A protein surface made mostly of loops, with oily side chains scattered among acidic ones, poses a double problem. A binder has to cover the oily patches without leaving nearby charges stranded from water or from a partner. Here such a surface belongs to a T9SS type A sorting domain-containing protein from a Rhodothermales bacterium, and the binder is a nanobody. Every structure described, and every gain, loss or tie, is a computational estimate and not a measurement.

The target sequence is: MPVRTLALVCLVVLASCDTADLQNDFLEEARRAPSGVTVTNANGAIISVDDDDWRTAPLFTGKVIVEPAYPNPVSGGLVTLPIRILQFDDVTGGLFVRAFNGSNQLITLAEALDTSSPGVYTISINPGLLSAVGLHRLFLQDFLGEIVSYGDLRIE

The starting nanobody is: QVQLVESGGGLVQAGGTLKLSCAASGSISSFQLLAWYRQAPGKQRELVASILSGGRTLYADSVKGRFTISKDNAENTLYLRMNSLKPEDTAVYYCKAKRRVGASYENYWGQGTQVTVSS

Modelled complex:
Amino acid sequence: MPVRTLALVCLVVLASCDTADLQNDFLEEARRAPSGVTVTNANGAIISVDDDDWRTAPLFTGKVIVEPAYPNPVSGGLVTLPIRILQFDDVTGGLFVRAFNGSNQLITLAEALDTSSPGVYTISINPGLLSAVGLHRLFLQDFLGEIVSYGDLRIE
Amino acid sequence: QVQLVESGGGLVQAGGTLKLSCAASGSISSFQLLAWYRQAPGKQRELVASILSGGRTLYADSVKGRFTISKDNAENTLYLRMNSLKPEDTAVYYCKAKRRVGASYENYWGQGTQVTVSS
Repeated sequence: MPVRTLALVCLVVLASCDTADLQNDFLEEARRAPSGVTVTNANGAIISVDDDDWRTAPLFTGKVIVEPAYPNPVSGGLVTLPIRILQFDDVTGGLFVRAFNGSNQLITLAEALDTSSPGVYTISINPGLLSAVGLHRLFLQDFLGEIVSYGDLRIE
Repeated sequence: QVQLVESGGGLVQAGGTLKLSCAASGSISSFQLLAWYRQAPGKQRELVASILSGGRTLYADSVKGRFTISKDNAENTLYLRMNSLKPEDTAVYYCKAKRRVGASYENYWGQGTQVTVSS
């Protein structure tokens, strides 16, 4: 019975320790090419969903909820990324929206620095900083560059 | 375990200056975030200023231009110089340190030091 008991204990331990493994799997998915967008209108109404977009990374589960960016696609103007921080100190050091530009450099598009309190935050993103139409993966990152969420933005 | 101990608080008149210190029992160079927070009676604790790894500093809008965060790695001490103090700055001030160790974040808080600004 030690193998069955050990397997049960390993499953429980793996579930408890899986945050690091799940986070690494999330990062591998985040690093893949953009695949599609959650389509939203200028008021934030969801028209269609891409299930990959704006999921919360395992390391931040129960701490941060990200809503779909809007409008998406965007044709001139700013994009709003709504974020809910659930408890005090769930996010320290700010939140940063980053994307790769045409020279494959990771650039900062927007920041929210006062994130220590729970509440609803909106980050205003200027897609013009990317200087290119098409499909772009945006990363929401913490102060260490750890990916909190990702989603795809279509610039038209 | 790292212990953080704040000092330098006290009573000061509006317009005055204070310098807070936060002494660490271990190396502060291992932390990717060092920060000062404050909590006024009946309010939530709020960020005042932080230093990130790489040296970038961040300030709450209410203190920009008046407060300066700094550190001394050799002395393992974090500082907050507070100029042009206002009664609204009255609070308990807390030192915080945060680092990533493996797959986990470690968070350390000091016990706090009282700052009282009289009008």

Residues are numbered sequentially along each chain, not by an antibody scheme. At the outset, the nanobody's CDR loops gather around the target's Thr92, Phe143 and Leu144, its framework covers the target's Phe88, and its basic side chains pair with target acids. Each round alters the best design so far, called the parent sequence.

What happens when K98I puts isoleucine in place of a CDR3 lysine? Predicted affinity is about the same, so the parent sequence stays. The binder's Lys98 hydrogen-bonds to the target's Thr92 and lies against Phe143, while isoleucine makes nonpolar contact with both. Added hydrophobic contact may offset the lost bond, which suggests that the charge is dispensable here.

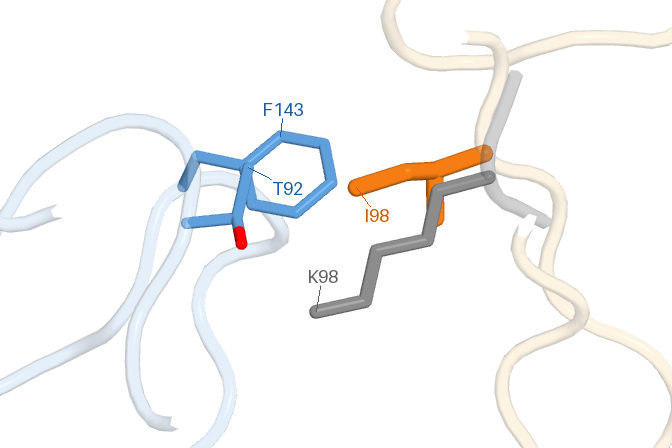
K98I beside the target's Thr92 and Phe143, with the old side chain in gray, the new one in orange and target residues in blue. Dashes in these pictures mark polar contacts in a single prediction; the text follows the consensus of the predictions, so the two can differ.

How does the design respond to N107Q, which lengthens a CDR3 amide by one carbon? It ranks worse, and the substitution is dropped. Asparagine and glutamine both only graze the target's Asp89, so the contacts do not explain the decline.

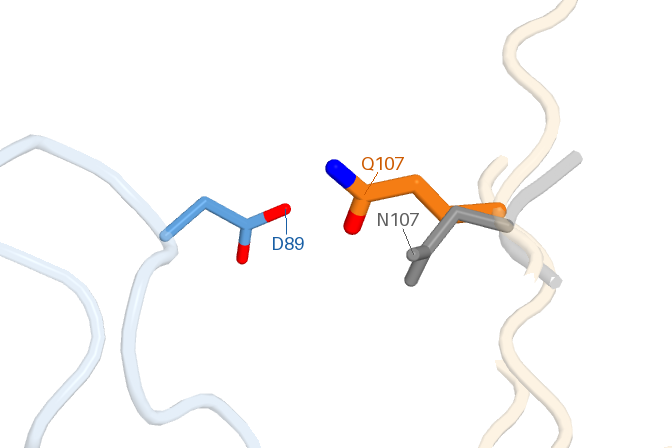
N107Q shown with the target's Asp89.

What comes of A103I, a larger nonpolar side chain in CDR3? The modelled interface improves, and this variant becomes the parent sequence. The binder's Ala103 touches only Ala20 in a target helix, whereas isoleucine also reaches Thr19. Covering more of that helix is a plausible source of the gain.

Other contacts rearrange too. The binder's Leu33 moves from the target's Phe143 to Leu144, its Arg56 and Leu58 meet Phe143, and its Tyr105 loses a hydrogen bond to the target's Asp142.

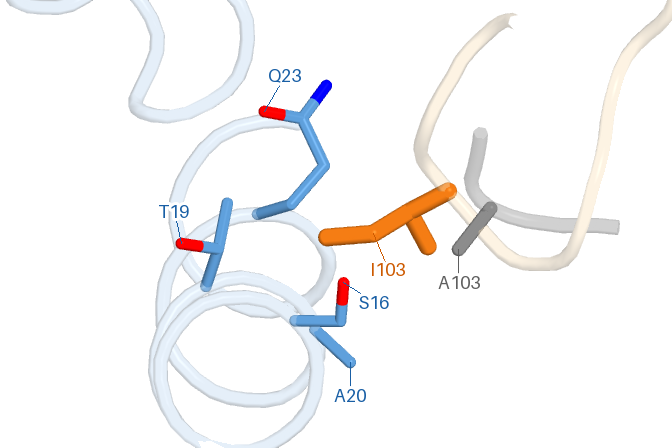
A103I with the target's Ser16, Thr19, Ala20 and Gln23.

How does an aromatic ring fare in CDR2, with L52F? The calculation disfavors it, and leucine is retained. The binder's Leu52 rests against both Phe143 and Leu144 of the target, but phenylalanine keeps only Phe143. The nanobody shifts, and its Tyr37 loses a hydrogen bond to the target's Asp89. The rigid ring probably fits this space less well than leucine does.

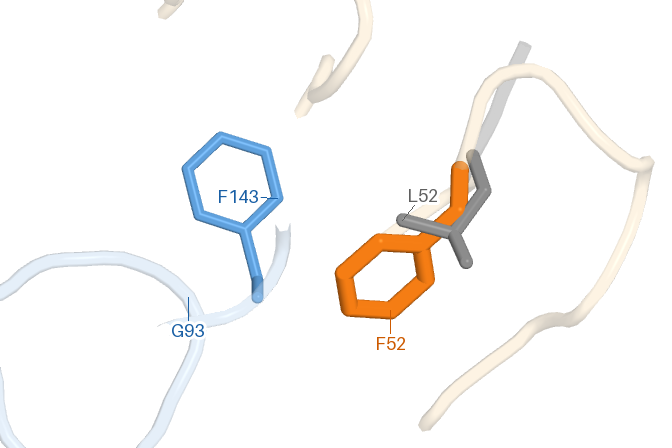
L52F near the target's Gly93 and Phe143, with the old binder laid onto the new pose.

What does L33H do in CDR1? This variant is predicted to bind far worse and is discarded. The binder's Leu33 sits against the target's Thr92 and Leu144; histidine keeps Thr92 but exchanges Leu144 for Phe143. The binder's Lys96 also loses its hydrogen bond to Thr92. A flat, polar ring seems poorly suited to this largely oily spot.

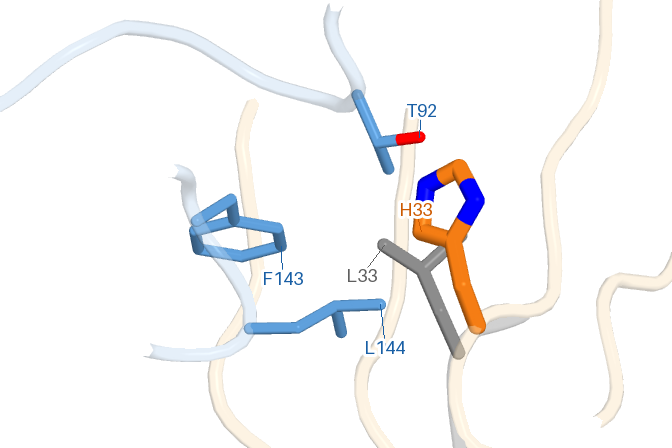
L33H among the target's Thr92, Phe143 and Leu144.

And what of L33I, which swaps the same leucine for its isomer? Predicted affinity is lower, so Leu33 stays. Isoleucine touches the target's Phe143 and Leu144 but gives up Thr92, and the pose shifts. Since the two side chains are similarly hydrophobic, shape is the likely difference: isoleucine branches closer to the backbone.

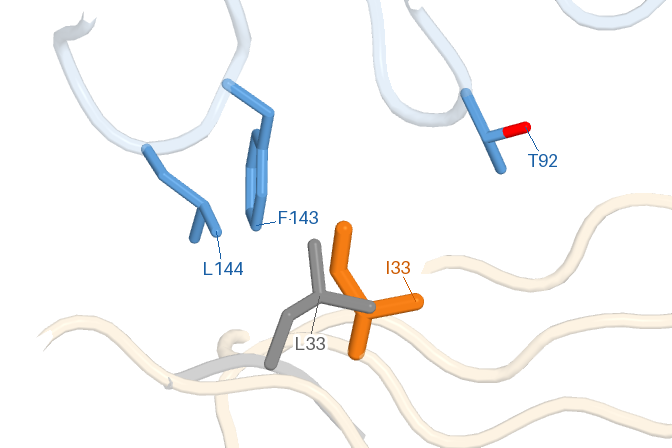
L33I with the target's Thr92, Phe143 and Leu144.

Where does T57F + L58W + K96R lead, with bulkier residues in both CDR2 and CDR3? It ranks far worse and is set aside. In the parent sequence, Thr57 brushes the target's Phe143, Leu58 contacts Gly93 and Phe143, and Lys96 forms a salt bridge with Asp89 and a hydrogen bond to Thr92. The variant cannot be placed reliably on the target, so its contacts are unknown. Crowding is possible, but no single substitution can be blamed.

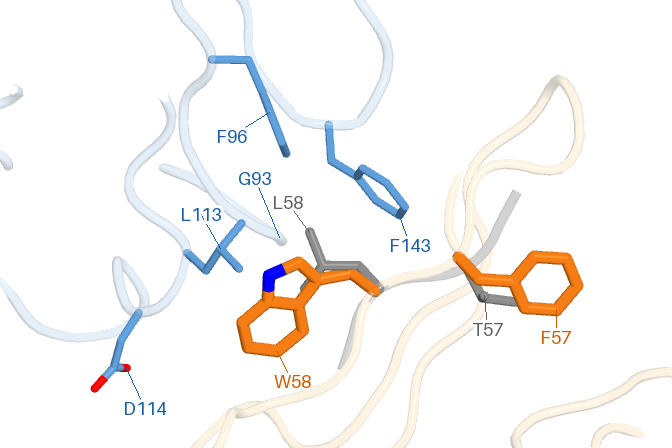
L58W and T57F, with the variant laid onto the earlier design's pose near the target's Gly93, Phe96, Leu113, Asp114 and Phe143.

What follows when K96A trims that CDR3 lysine to a methyl group? The modelled interface deteriorates, and the lysine is kept. Alanine makes no lasting contact with the target, so the salt bridge to Asp89 and the hydrogen bond to Thr92 both vanish, and the pose shifts. The binder's Lys96 appears to serve as a polar anchor beside the oily patch.

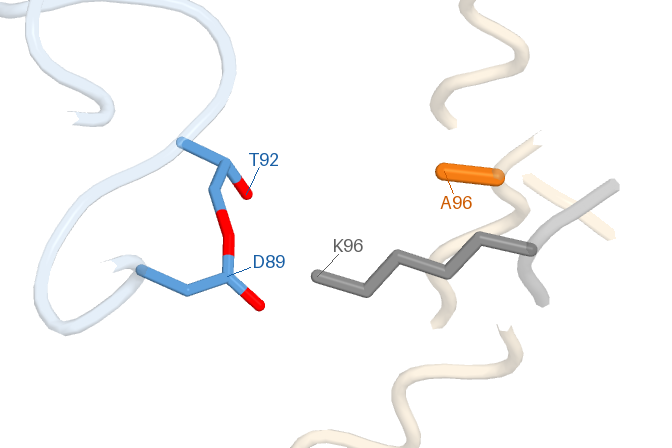
K96A opposite the target's Asp89 and Thr92.

What is the effect of removing a CDR2 side chain altogether, through T57G? The design is predicted to bind worse, leaving the parent sequence unchanged. The binder's Thr57 has only a faint contact with the target's Phe143, and glycine has no stable one. Its neighbors change as well: Arg56 leaves the target's Phe143 and Leu58 leaves Gly93. Glycine may loosen a stretch of backbone that a branched side chain helps to hold.

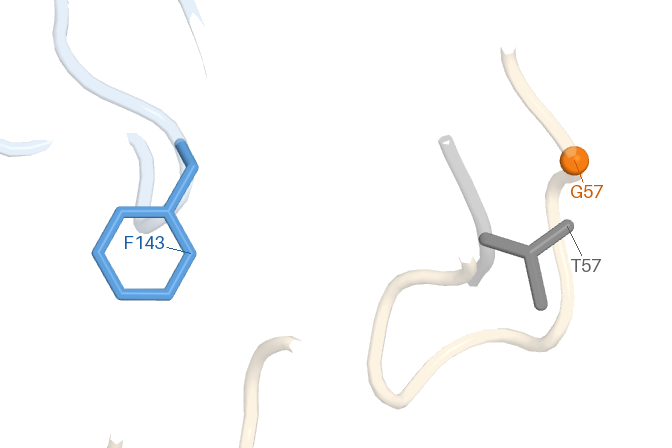
T57G shown with the target's Phe143.

How does R56M + T57V + K98Y turn out, exchanging charged and polar CDR residues for more hydrophobic ones? It is favored by the calculation and becomes the parent sequence. The binder's Arg56 lies against the target's Phe143 but also near the target's Arg98, a like charge. Methionine removes that pairing and just skims the target's Leu113. Val57 keeps threonine's branched shape without steadily touching the target.

In CDR3, Lys98 had hydrogen-bonded to the target's Thr92 and touched Leu144, and Tyr98 now lies against Thr92 and Phe143. The pose shifts, bringing the binder's Gln32 and Leu33 onto Phe143 too. Relieved repulsion and aromatic contact could each help, but this round cannot separate them.

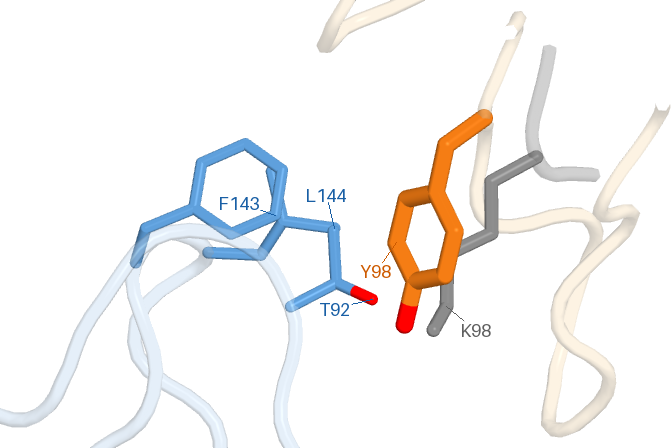
K98Y with the target's Thr92, Phe143 and Leu144.

What does the calculation make of L33I + R100K + Y105R, spread over CDR1 and CDR3? Predicted affinity is far lower, and none of these substitutions is kept. In the parent sequence, Leu33 contacts the target's Thr92 and Phe143, while Arg100 touches Leu144 and forms a salt bridge with Glu146. The binder's Tyr105 rests on the target's Leu59 and Leu144 and hydrogen-bonds to Asp142.

No dependable pose emerges for the variant. L33I was already disfavored alone, and a charge among leucines may add to the cost, but the shares are unknown.

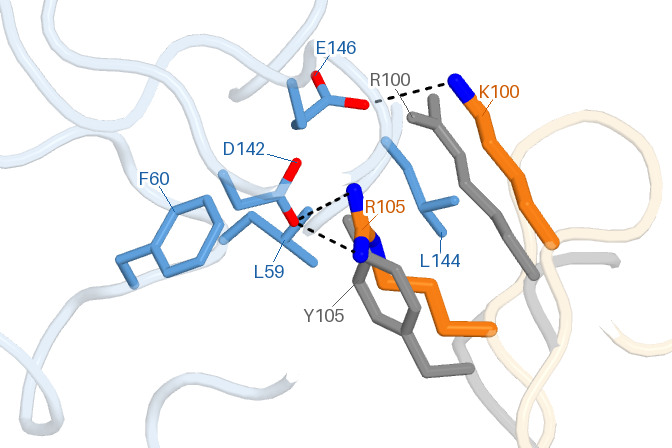
Y105R and R100K with the target's Leu59, Phe60, Asp142, Leu144 and Glu146.

What about R100T + I103H + N107F, all within CDR3? The calculation strongly disfavors this set, and it is dropped. It replaces the arginine paired with the target's Glu146, the isoleucine against Ala20, and an asparagine that now hydrogen-bonds to Asp89. The variant's position is too uncertain to read new contacts from. Threonine cannot form the salt bridge, nor phenylalanine the hydrogen bond, and histidine is more polar than isoleucine, so any of them might contribute.

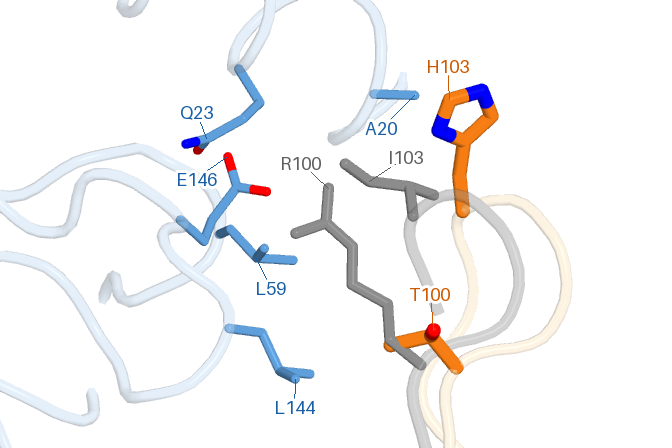
R100T and I103H, with the variant laid onto the earlier design's pose near the target's Ala20, Gln23, Leu59, Leu144 and Glu146.

How does CDR1 respond to proline, introduced by L33P? The variant ranks far worse, so leucine remains. The binder's Leu33 contacts the target's Thr92 and Phe143, whereas proline touches only Leu144, in a different pose. Proline lacks leucine's reach and constrains the backbone, either of which could unseat the loop.

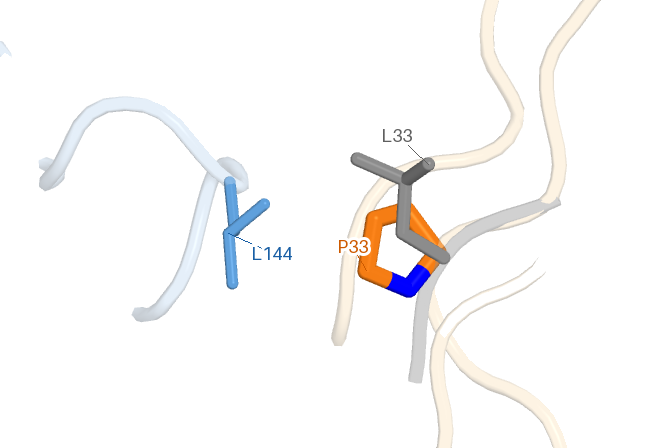
L33P beside the target's Leu144, with the old binder laid onto the new pose.

What results from M56A + L58E + R100H, in CDR2 and CDR3? The modelled interface deteriorates sharply, and the parent sequence stands. The binder's Met56 lightly touches the target's Leu113, Leu58 sits against that same residue, and Arg100 pairs with Glu146. The variant finds no trustworthy placement. An acid facing a leucine and a shorter, mostly neutral replacement for arginine are both plausible liabilities, though neither is tested alone.

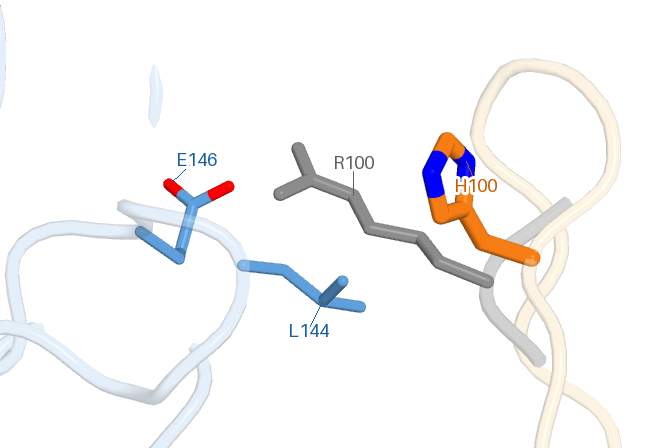
R100H, with the variant laid onto the earlier design's pose near the target's Leu144 and Glu146.

What happens when Y105F takes the hydroxyl off a CDR3 tyrosine? The design is predicted to bind better, and the substitution is carried forward. The binder's Tyr105 contacts the target's Leu59 and Leu144 and hydrogen-bonds to Asp142. Phenylalanine gives up the latter two and settles against Leu59, Phe60 and Lys63.

The binder's Ile103 regains the target's Thr19, and Arg100 now forms its salt bridge with Asp142, although Asn107 loses its bond to Asp89. Without the hydroxyl, the ring may be free to take a more hydrophobic seat.

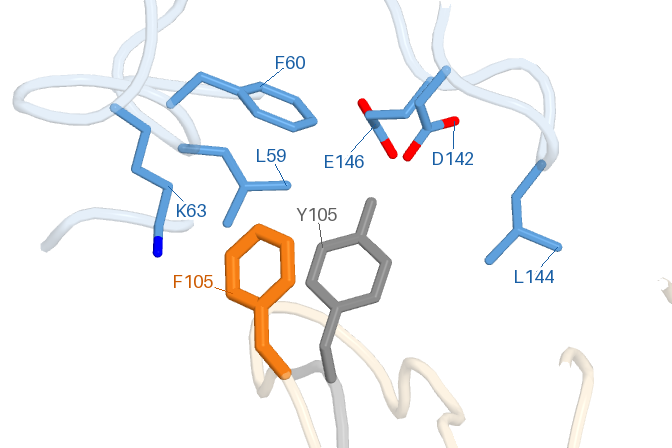
Y105F with the target's Leu59, Phe60, Lys63, Asp142, Leu144 and Glu146.

The best design overall is therefore R56M + T57V + K98Y + A103I + Y105F. It is predicted to bind far better than the starting nanobody, and its interface is modelled with confidence.

Its sequence is: QVQLVESGGGLVQAGGTLKLSCAASGSISSFQLLAWYRQAPGKQRELVASILSGGMVLYADSVKGRFTISKDNAENTLYLRMNSLKPEDTAVYYCKAYRRVGISFENYWGQGTQVTVSS

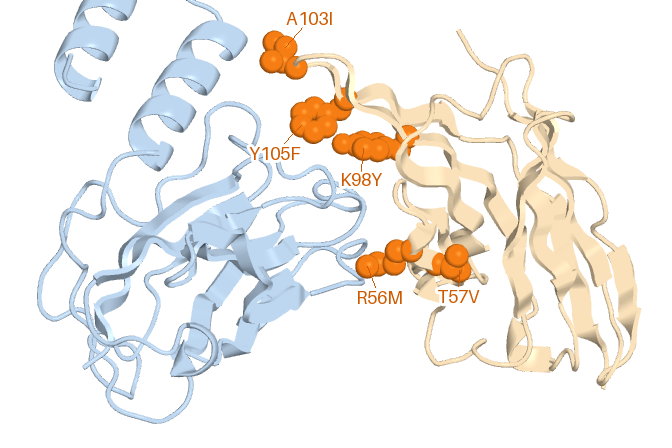
The whole final complex, with the target in pale blue, the binder in pale orange and the side chains that differ from the start as orange spheres.

So what does this target want from a binder? The predictions favor close-fitting hydrophobic cover around the target's Thr92, Phe143 and Leu144, supplied by the binder's Leu33, Leu52 and Tyr98, with Gln32 alongside. They also favor isoleucine at binder position 103 against the target's Thr19 and Ala20, and phenylalanine at 105 against Leu59 and Phe60. The binder's Leu58 covers the target's Leu113, and framework residues Tyr37, Arg45 and Trp109, never varied here, surround the target's Phe88.

The favored design keeps positive charge where an acid answers it: the binder's Lys96 at the target's Asp89, and Arg100 near Asp142 and Glu146. Support for Lys96 is direct, whereas Arg100 was only ever replaced in combinations. The uncharged Met56 and Val57, like Tyr98, are supported only as part of a group.

The calculations argue against histidine, isoleucine or proline at binder position 33, phenylalanine at 52, glycine at 57, alanine at 96 and glutamine at 107. On this surface, they favor nonpolar side chains of the right shape, with the salt bridges to the target's acids preserved.